A phenylalanine in a loop of Host specificity protein A, from an unclassified Studiervirinae phage, marks the site in question, together with a tyrosine-rich strand and a loop that runs into a charged helix. Our binder is a nanobody, and both chains are numbered sequentially, not by an antibody scheme. Every structure and binding change here is a model's prediction rather than an observation.

The target sequence, possibly a single domain: MSYDVYYYKVSAGTEVVHKDDAERYAKAEGQDLERILDVISSMDRVEYYVCKKGTFEVVSMFALTVLEDMHHGKLAAFLADFTFEEYRNLGELAKTRMWYLKRFCETYGLTKYQRSRHLSESRQLVITKEV

The starting nanobody: QVQLVESGGGLVQAGDSLRVSCAGSGFTFSRYWMGWFRQAPGKEREFVASILSTGVEVYADSVRGRFTISRDNAESMMYLQMNSLKPEDTAVYYCAALRDTGKPPADPNNYDYWGQGTQVTVSS

Co-folded model of the target and the binder:
């Protein structure tokens, strides 16, 4: 199983490229679209759109930026990380996403990346990993 | 009436450079995402590059690092600088314009207007 991945290097202040796909995700997850778009567009970033092979149907989308962390130095950080529910826990999709994360890290000279997970309204887990 | 007219195609040798141009008229050029597609005999039309109204440049993997897309909104022109040309780049190159921004610029079905094409032939 393989995927077609479309990705765009975008400057801070420039709007999200696949706005229609961001809207689909926000509706599917009950999330605030304007907040999602503002967070992504606030930073220099690369936007990734993972599609079923031979189609333009986005099944997963994420945006990566270079973040300077006081404790870990420069690392790759997710501004957004979405996978539609039907495609979660697919091993080939996870491998594809990791491959592009590794390429991002190589391009920007990074050895670490950071993910966050909301535990509650007031708690967030931030995990830093080696590439 | 919207028109897109390509020019600058020709016959070149492998390793050469060539610049193709697209002149747009009949629409507000600066508001459109613009794209280059190409089609070789017996193959489907494939995405080459796009330049968004914001200036974001997008490239197919097969041309990344060799081709450079640009636009001049004041003159309503788009350009594709093709360096290190290979026989595999031989195709008719089409200019296209996409009005509905926010859709995938690599999907030819999203483009509203198309030029007639210009032939690029790369001999070995």
């Amino acid at each position: 199983m393989s995927y077609d991945v479309y990705y765009y290097k975008v400057s801070a202040g420039t709007e999200v490229v696949h706005k229609d796909d961001a809207e689909r995700y926000a509706k599917a997850e009950g999330q605030d679209l304007e907040r999602i778009l503002d967070v992504i567009s606030s930073m220099d970033r690369v936007e990734y759109y993972v599609c079923k092979k031979g189609t333009f149907e986005v099944v997963s989308m994420f945006a990566l930026t270079v973040l300077e962390d006081m404790h870990h130095g420069k690392l790759a950080a997710f501004l957004a990380d979405f996978t539609f529910e039907e495609y979660r826990n697919l091993g080939e999709l996870a491998k594809t996403r990791m491959w592009y994360l590794k390429r991002f890290c190589e391009t920007y000279g990074l050895t670490k990346y950071q993910r966050s997970r909301h535990l509650s309204e007031s708690r967030q887990l931030v995990i830093t990993k080696e590439v | 009436q919207v028109q897109l007219v390509e020019s600058g195609g020709g016959l070149v040798q492998a390793g050469d450079s060539l610049r193709v141009s697209c002149a747009g008229s009949g629409f507000t050029f600066s508001r459109y995402w613009m794209g280059w597609f190409r089609q070789a005999p017996g193959k489907e039309r494939e995405f080459v590059a796009s330049i968004l109204s914001t200036g974001v440049e997008v490239y197919a993997d097969s041309v990344r690092g060799r081709f450079t897309i640009s636009r001049d909104n004041a003159e309503s022109m788009m350009y594709l600088q093709m360096n290190s040309l290979k026989p595999e780049d031989t195709a008719v190159y089409y200019c296209a314009a996409l009005r509905d921004t926010g859709k995938p610029p690599a999907d030819p079905n999203n483009y509203d207007y198309w030029g007639q094409g210009t032939q690029v032939t790369v001999s070995s």

At the outset, the binder's CDR3 lies across the target's Phe56, His18, Tyr6 and Tyr8, while CDR1 and CDR2 meet at the target's Val17. Each round mutates the parent, the best design so far, and is judged against it.

In the first round, Pro105Phe with Asp107Ile is expected to weaken binding greatly. In the parent's CDR3, Pro105 rests on the target's Tyr8 and Asp107 on Phe56. The variant cannot be placed reliably. Losing proline's rigidity may matter, but the two mutations cannot be separated.

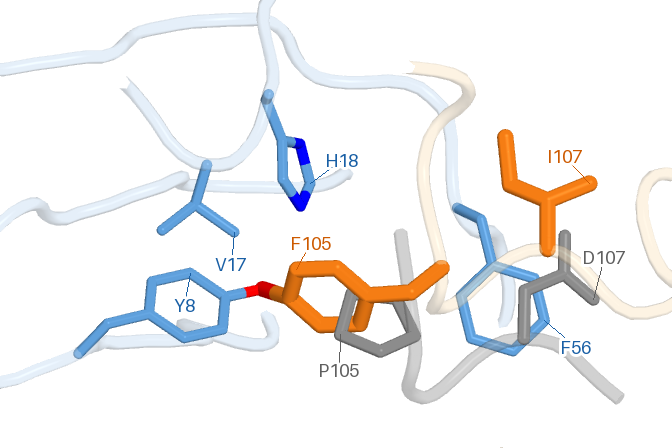
Pro105Phe and Asp107Ile near the target's Tyr8 and Phe56, with old side chains gray, new ones orange and target residues blue. The close-ups each come from a single predicted structure, whose polar contacts are dashed; some don't hold up in repeat predictions, and the text doesn't count them.

Adding Ala106Leu to the binder should make binding weaker. Ala106 sits against the target's Tyr6 and Phe56, and with leucine no dependable pose emerges. Perhaps this version of CDR3 cannot accommodate the larger side chain.

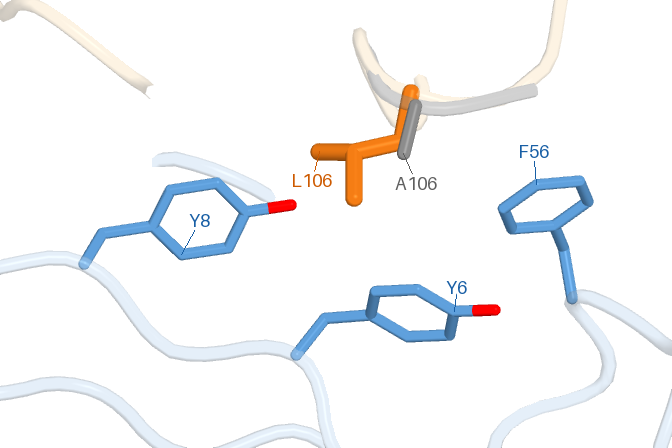
Ala106Leu beside the target's Tyr6, Tyr8 and Phe56.

Once Gly102Tyr and Lys103Tyr are introduced, the nanobody is predicted to be a much weaker binder. Gly102 makes main-chain hydrogen bonds with the target's Lys19 and Asp20, whereas Lys103 only grazes Val17 and Asp20. Two adjacent rings might disturb that backbone pairing, though the pose is too uncertain to tell.

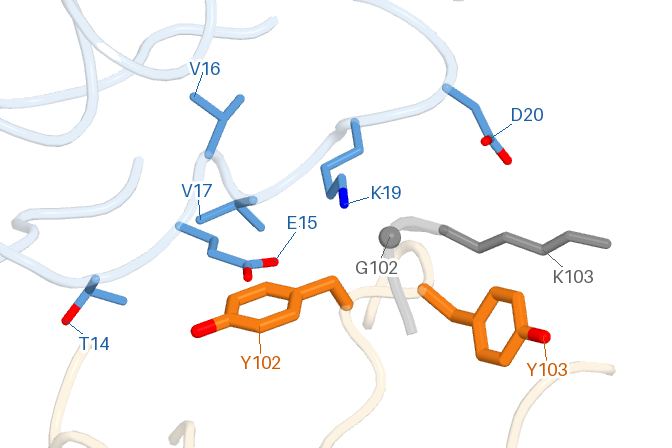
Gly102Tyr and Lys103Tyr by the target's Val17, Lys19 and Asp20.

Per the model, Val58Ile with Gly102Asn probably impairs recognition severely. Val58, in CDR2, leans on the target's Tyr8, so the pair adds bulk both there and at the backbone pairing. No trustworthy complex results, and the starting design remains the parent.

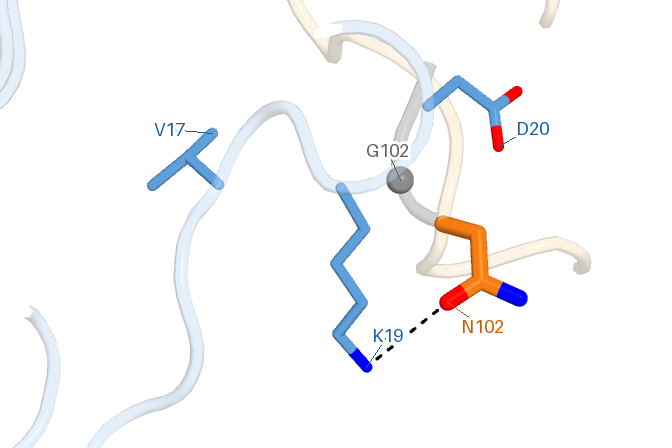
Gly102Asn near the target's Val17, Lys19 and Asp20.

Gly102Phe with Asp107Asn is expected to improve binding. The new ring lies along the target's Lys19, Asp20 and Glu23. Of glycine's backbone bonds, only the one to Asp20 survives, but the binder's Thr101 picks up a backbone hydrogen bond to Lys19. Asn107 keeps the Phe56 contact while shedding a negative charge. Either mutation could be responsible, and both carry forward.

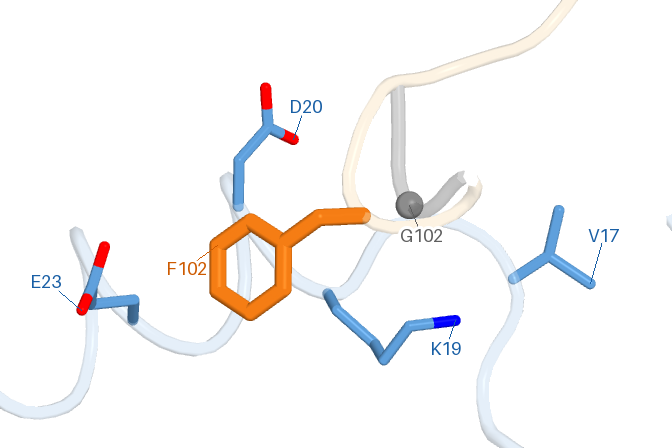
Gly102Phe against the target's Lys19, Asp20 and Glu23.

Adding Phe102Gly and Pro104Ser should make binding much tighter. Glycine restores backbone bonds to both Lys19 and Asp20 of the target, although the Thr101 bond goes and Pro105 leaves Val17. Pro104 had pressed on the target's His18 and Asp20, while serine only brushes Tyr8, His18 and Phe56. Thinner packing hardly explains so large a gain; possibly the loop settles better without that proline. The new parent is the starting design plus Ser104 and Asn107.

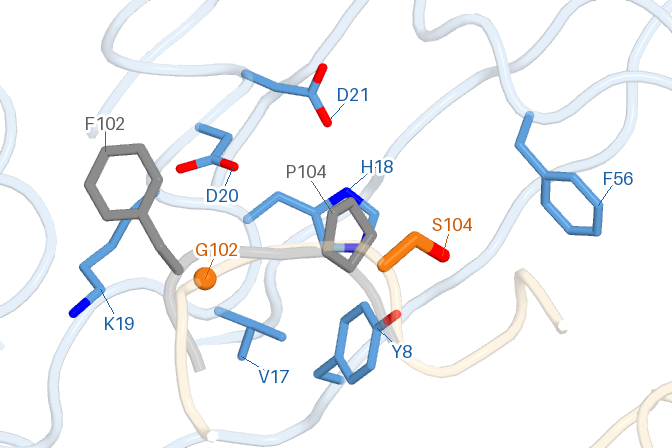
Phe102Gly and Pro104Ser among the target's His18, Lys19, Asp20 and Phe56.

Once Gly102Ser is introduced, the nanobody becomes a weaker binder in the prediction. Serine keeps both backbone bonds, touches the target's Lys19 and adds a hydrogen bond to Asp20. The binder's Thr101 and Ser104 gain bonds too, but Val56, in CDR2, loses the target's Tyr8 and Val10. I would infer that the extra polar contacts do not repay that lost hydrophobic packing.

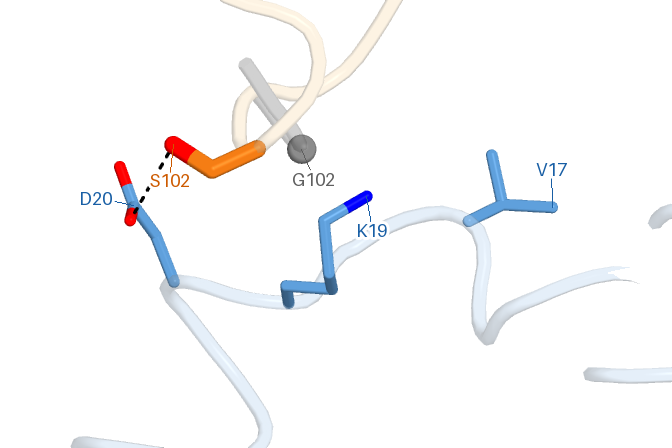
Gly102Ser next to the target's Lys19 and Asp20.

According to the model, Leu52Phe with Asn107Thr probably damages recognition badly. In the parent, Leu52 of CDR2 covers the target's Val17 and Asn107 meets Phe56. A ring at one site or a beta-branch at the other could fit poorly, but there is no credible pose to inspect.

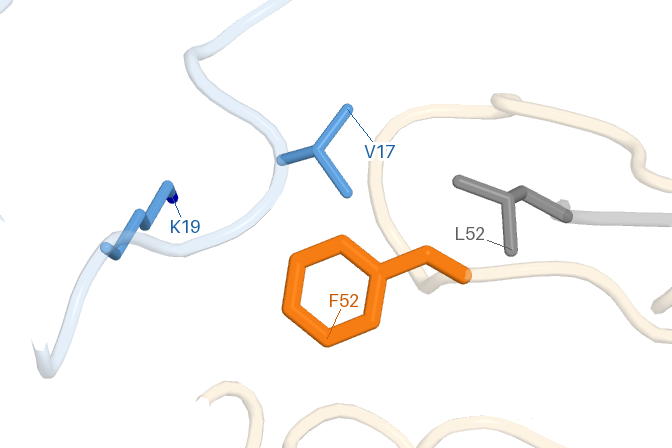
Leu52Phe near the target's Val17 and Lys19.

Gly102Ile with Ala106Ser is expected to weaken binding sharply. One mutation puts a branched side chain at the pairing with the target's Lys19 and Asp20, and the other puts a hydroxyl against its Tyr6 and Phe56. Either might be costly, and the model settles on no clear placement.

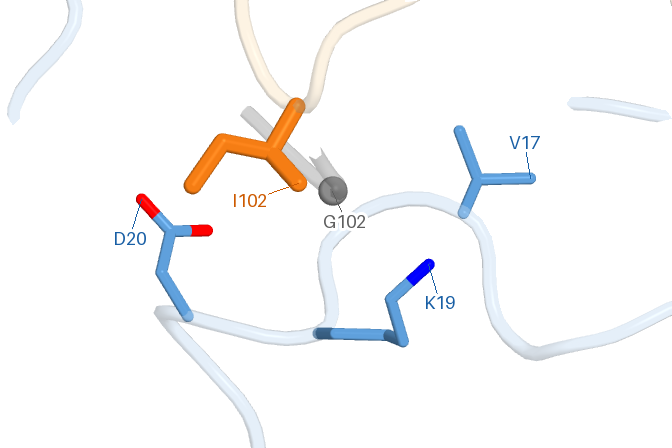
Gly102Ile by the target's Val17, Lys19 and Asp20.

Adding Val58Ile and Gly102Asp should make binding far weaker. Ile58 stays on the target's Tyr8. Asp102 forms a salt bridge with Lys19, but gives up the backbone bond to it and sits near the like charge of Asp20. Elsewhere, the binder's Asp61 gains a hydrogen bond to Tyr7, while Leu52 loses Val17 and Val56 trades Tyr8 for Thr14. Repulsion and displaced packing plausibly outweigh the salt bridge.

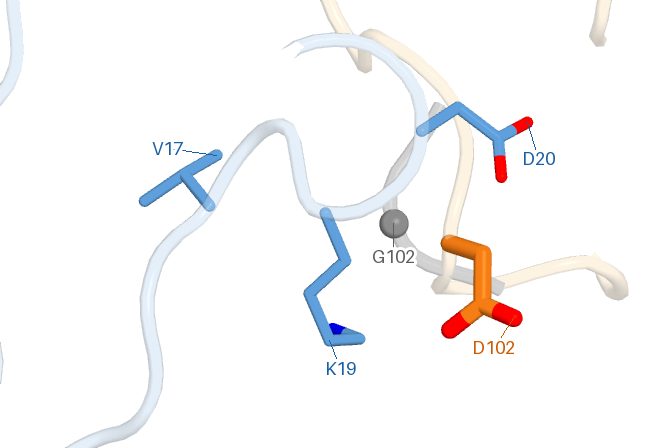
Gly102Asp with the target's Lys19 and Asp20.

With Thr54Ser and Gly102Asn in place, the nanobody is modelled as a weaker binder. Removing a methyl group from Thr54, in CDR2, leaves only a glancing contact with the target's Thr14. Asn102 keeps both backbone bonds and rests on Lys19. As with Ser102, the binder's Thr101 and Ser104 gain hydrogen bonds while Val56 comes off Tyr8, which suggests the same unprofitable exchange.

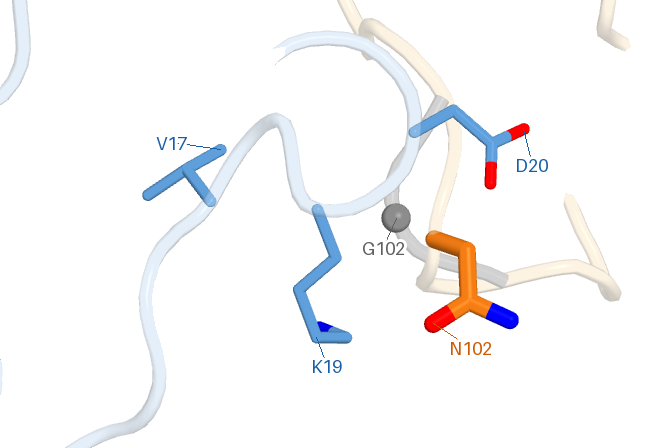
Gly102Asn alongside the target's Lys19 and Asp20.

Per the model, Thr101Ser with Asn107Ile probably impairs recognition greatly. Thr101 scarcely reaches the target's Lys19, whereas Asn107 lies on Phe56. The variant has no reliable pose. Isoleucine ought to suit an aromatic neighbour, so the loop's shape may matter more here, although Ile107 is never tested alone.

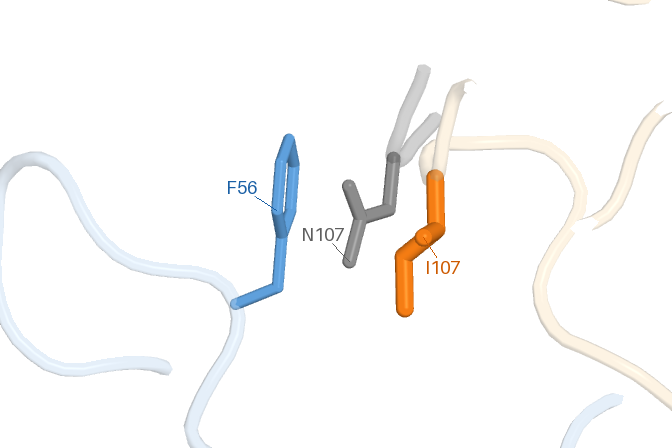
Asn107Ile beside the target's Phe56.

Trp33Ile with Gly102Tyr is expected to weaken binding substantially. Trp33, in CDR1, covers the target's Val17, whereas isoleucine finds no lasting contact. Tyr102 lies on Lys19 and keeps only the Asp20 backbone bond. The pose shifts: the binder's Leu52 and Thr54 move from Val17 and Thr14 to Glu15, and Val56 from Tyr8 to Thr14. The tryptophan may help hold CDR2 in register, though the tyrosine could also drive the slip.

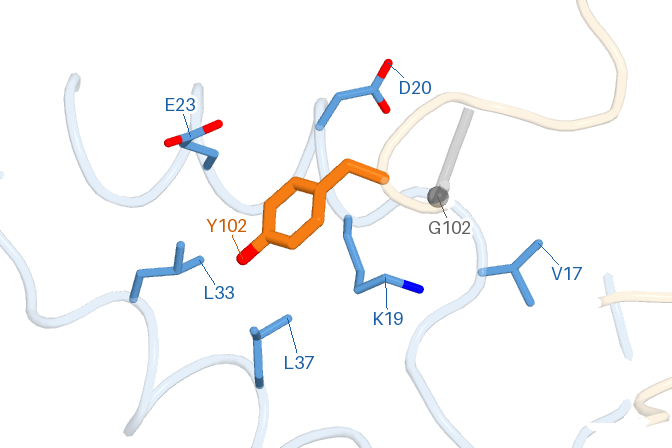
Gly102Tyr near the target's Val17, Lys19, Asp20 and Glu23.

Adding Gly102Lys and Pro105Phe should make binding much weaker. Lysine brings a positive charge toward the target's Lys19 as well as Asp20, and phenylalanine again replaces the proline on Tyr8. The placement is too uncertain to assign blame.

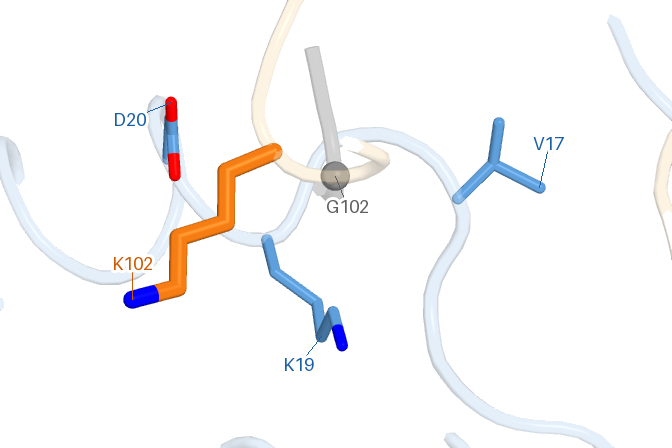
Gly102Lys laid onto the parent's pose, with the target's Val17, Lys19 and Asp20.

Once Ala106Leu is introduced into this parent, the nanobody is predicted to be a tighter binder. Where alanine touched the target's Tyr6 and Phe56, leucine spans Tyr6 and His18. The binder's Ser104 and Pro105 also close onto His18, and Ser104 gains a backbone hydrogen bond to Asp20, although Thr54 loses Thr14 and Val56 loses Val10. The same mutation was unfavorable in the starting design, so Ser104, Asn107 or both presumably let the loop seat it. The leucine is kept.

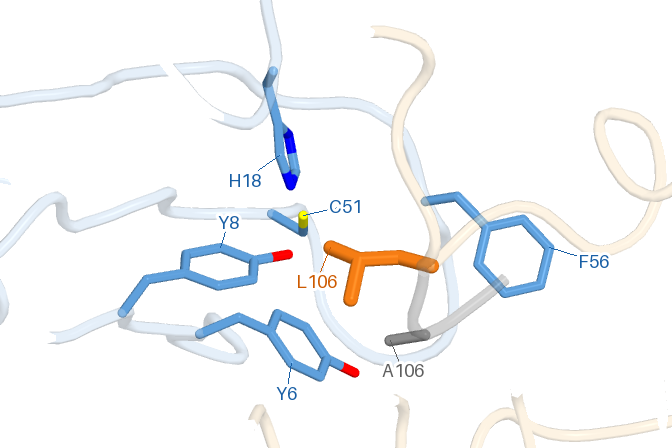
Ala106Leu among the target's Tyr6, His18 and Phe56.

That variant is the best of the run, carrying Pro104Ser, Ala106Leu and Asp107Asn. It is predicted to bind far better than the starting design, with a confidently modelled interface.

Its sequence: QVQLVESGGGLVQAGDSLRVSCAGSGFTFSRYWMGWFRQAPGKEREFVASILSTGVEVYADSVRGRFTISRDNAESMMYLQMNSLKPEDTAVYYCAALRDTGKSPLNPNNYDYWGQGTQVTVSS

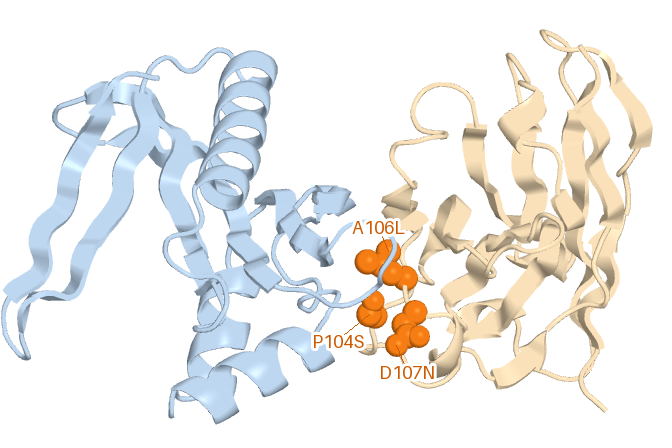
The final complex, with the target pale blue, the binder pale orange and side chains that differ from the start as orange spheres.

For this target, the predictions favor a CDR3 that pairs its backbone with Lys19 and Asp20 and packs across the aromatic patch. That means glycine at binder position 102, a small serine at 104, proline at 105 on Tyr8 and His18, and Asn107 and Pro108 on Phe56. Leucine suits position 106, against Tyr6 and His18, but only in that remodelled loop. The binder's Trp33 and Leu52 should stay on the target's Val17, and Val56 and Val58 on its Tyr8, with framework Phe47 on Tyr6 and Arg64 hydrogen-bonded to Tyr7.

The predictions disfavor polar contacts gained at the cost of CDR2 packing, and most side chains at 102, where phenylalanine appears in an improvement only alongside Asp107Asn. Charge at 102, phenylalanine at 52 or 105, beta-branching at 107 and loss of Trp33 also look risky, though each was tried only with a second mutation.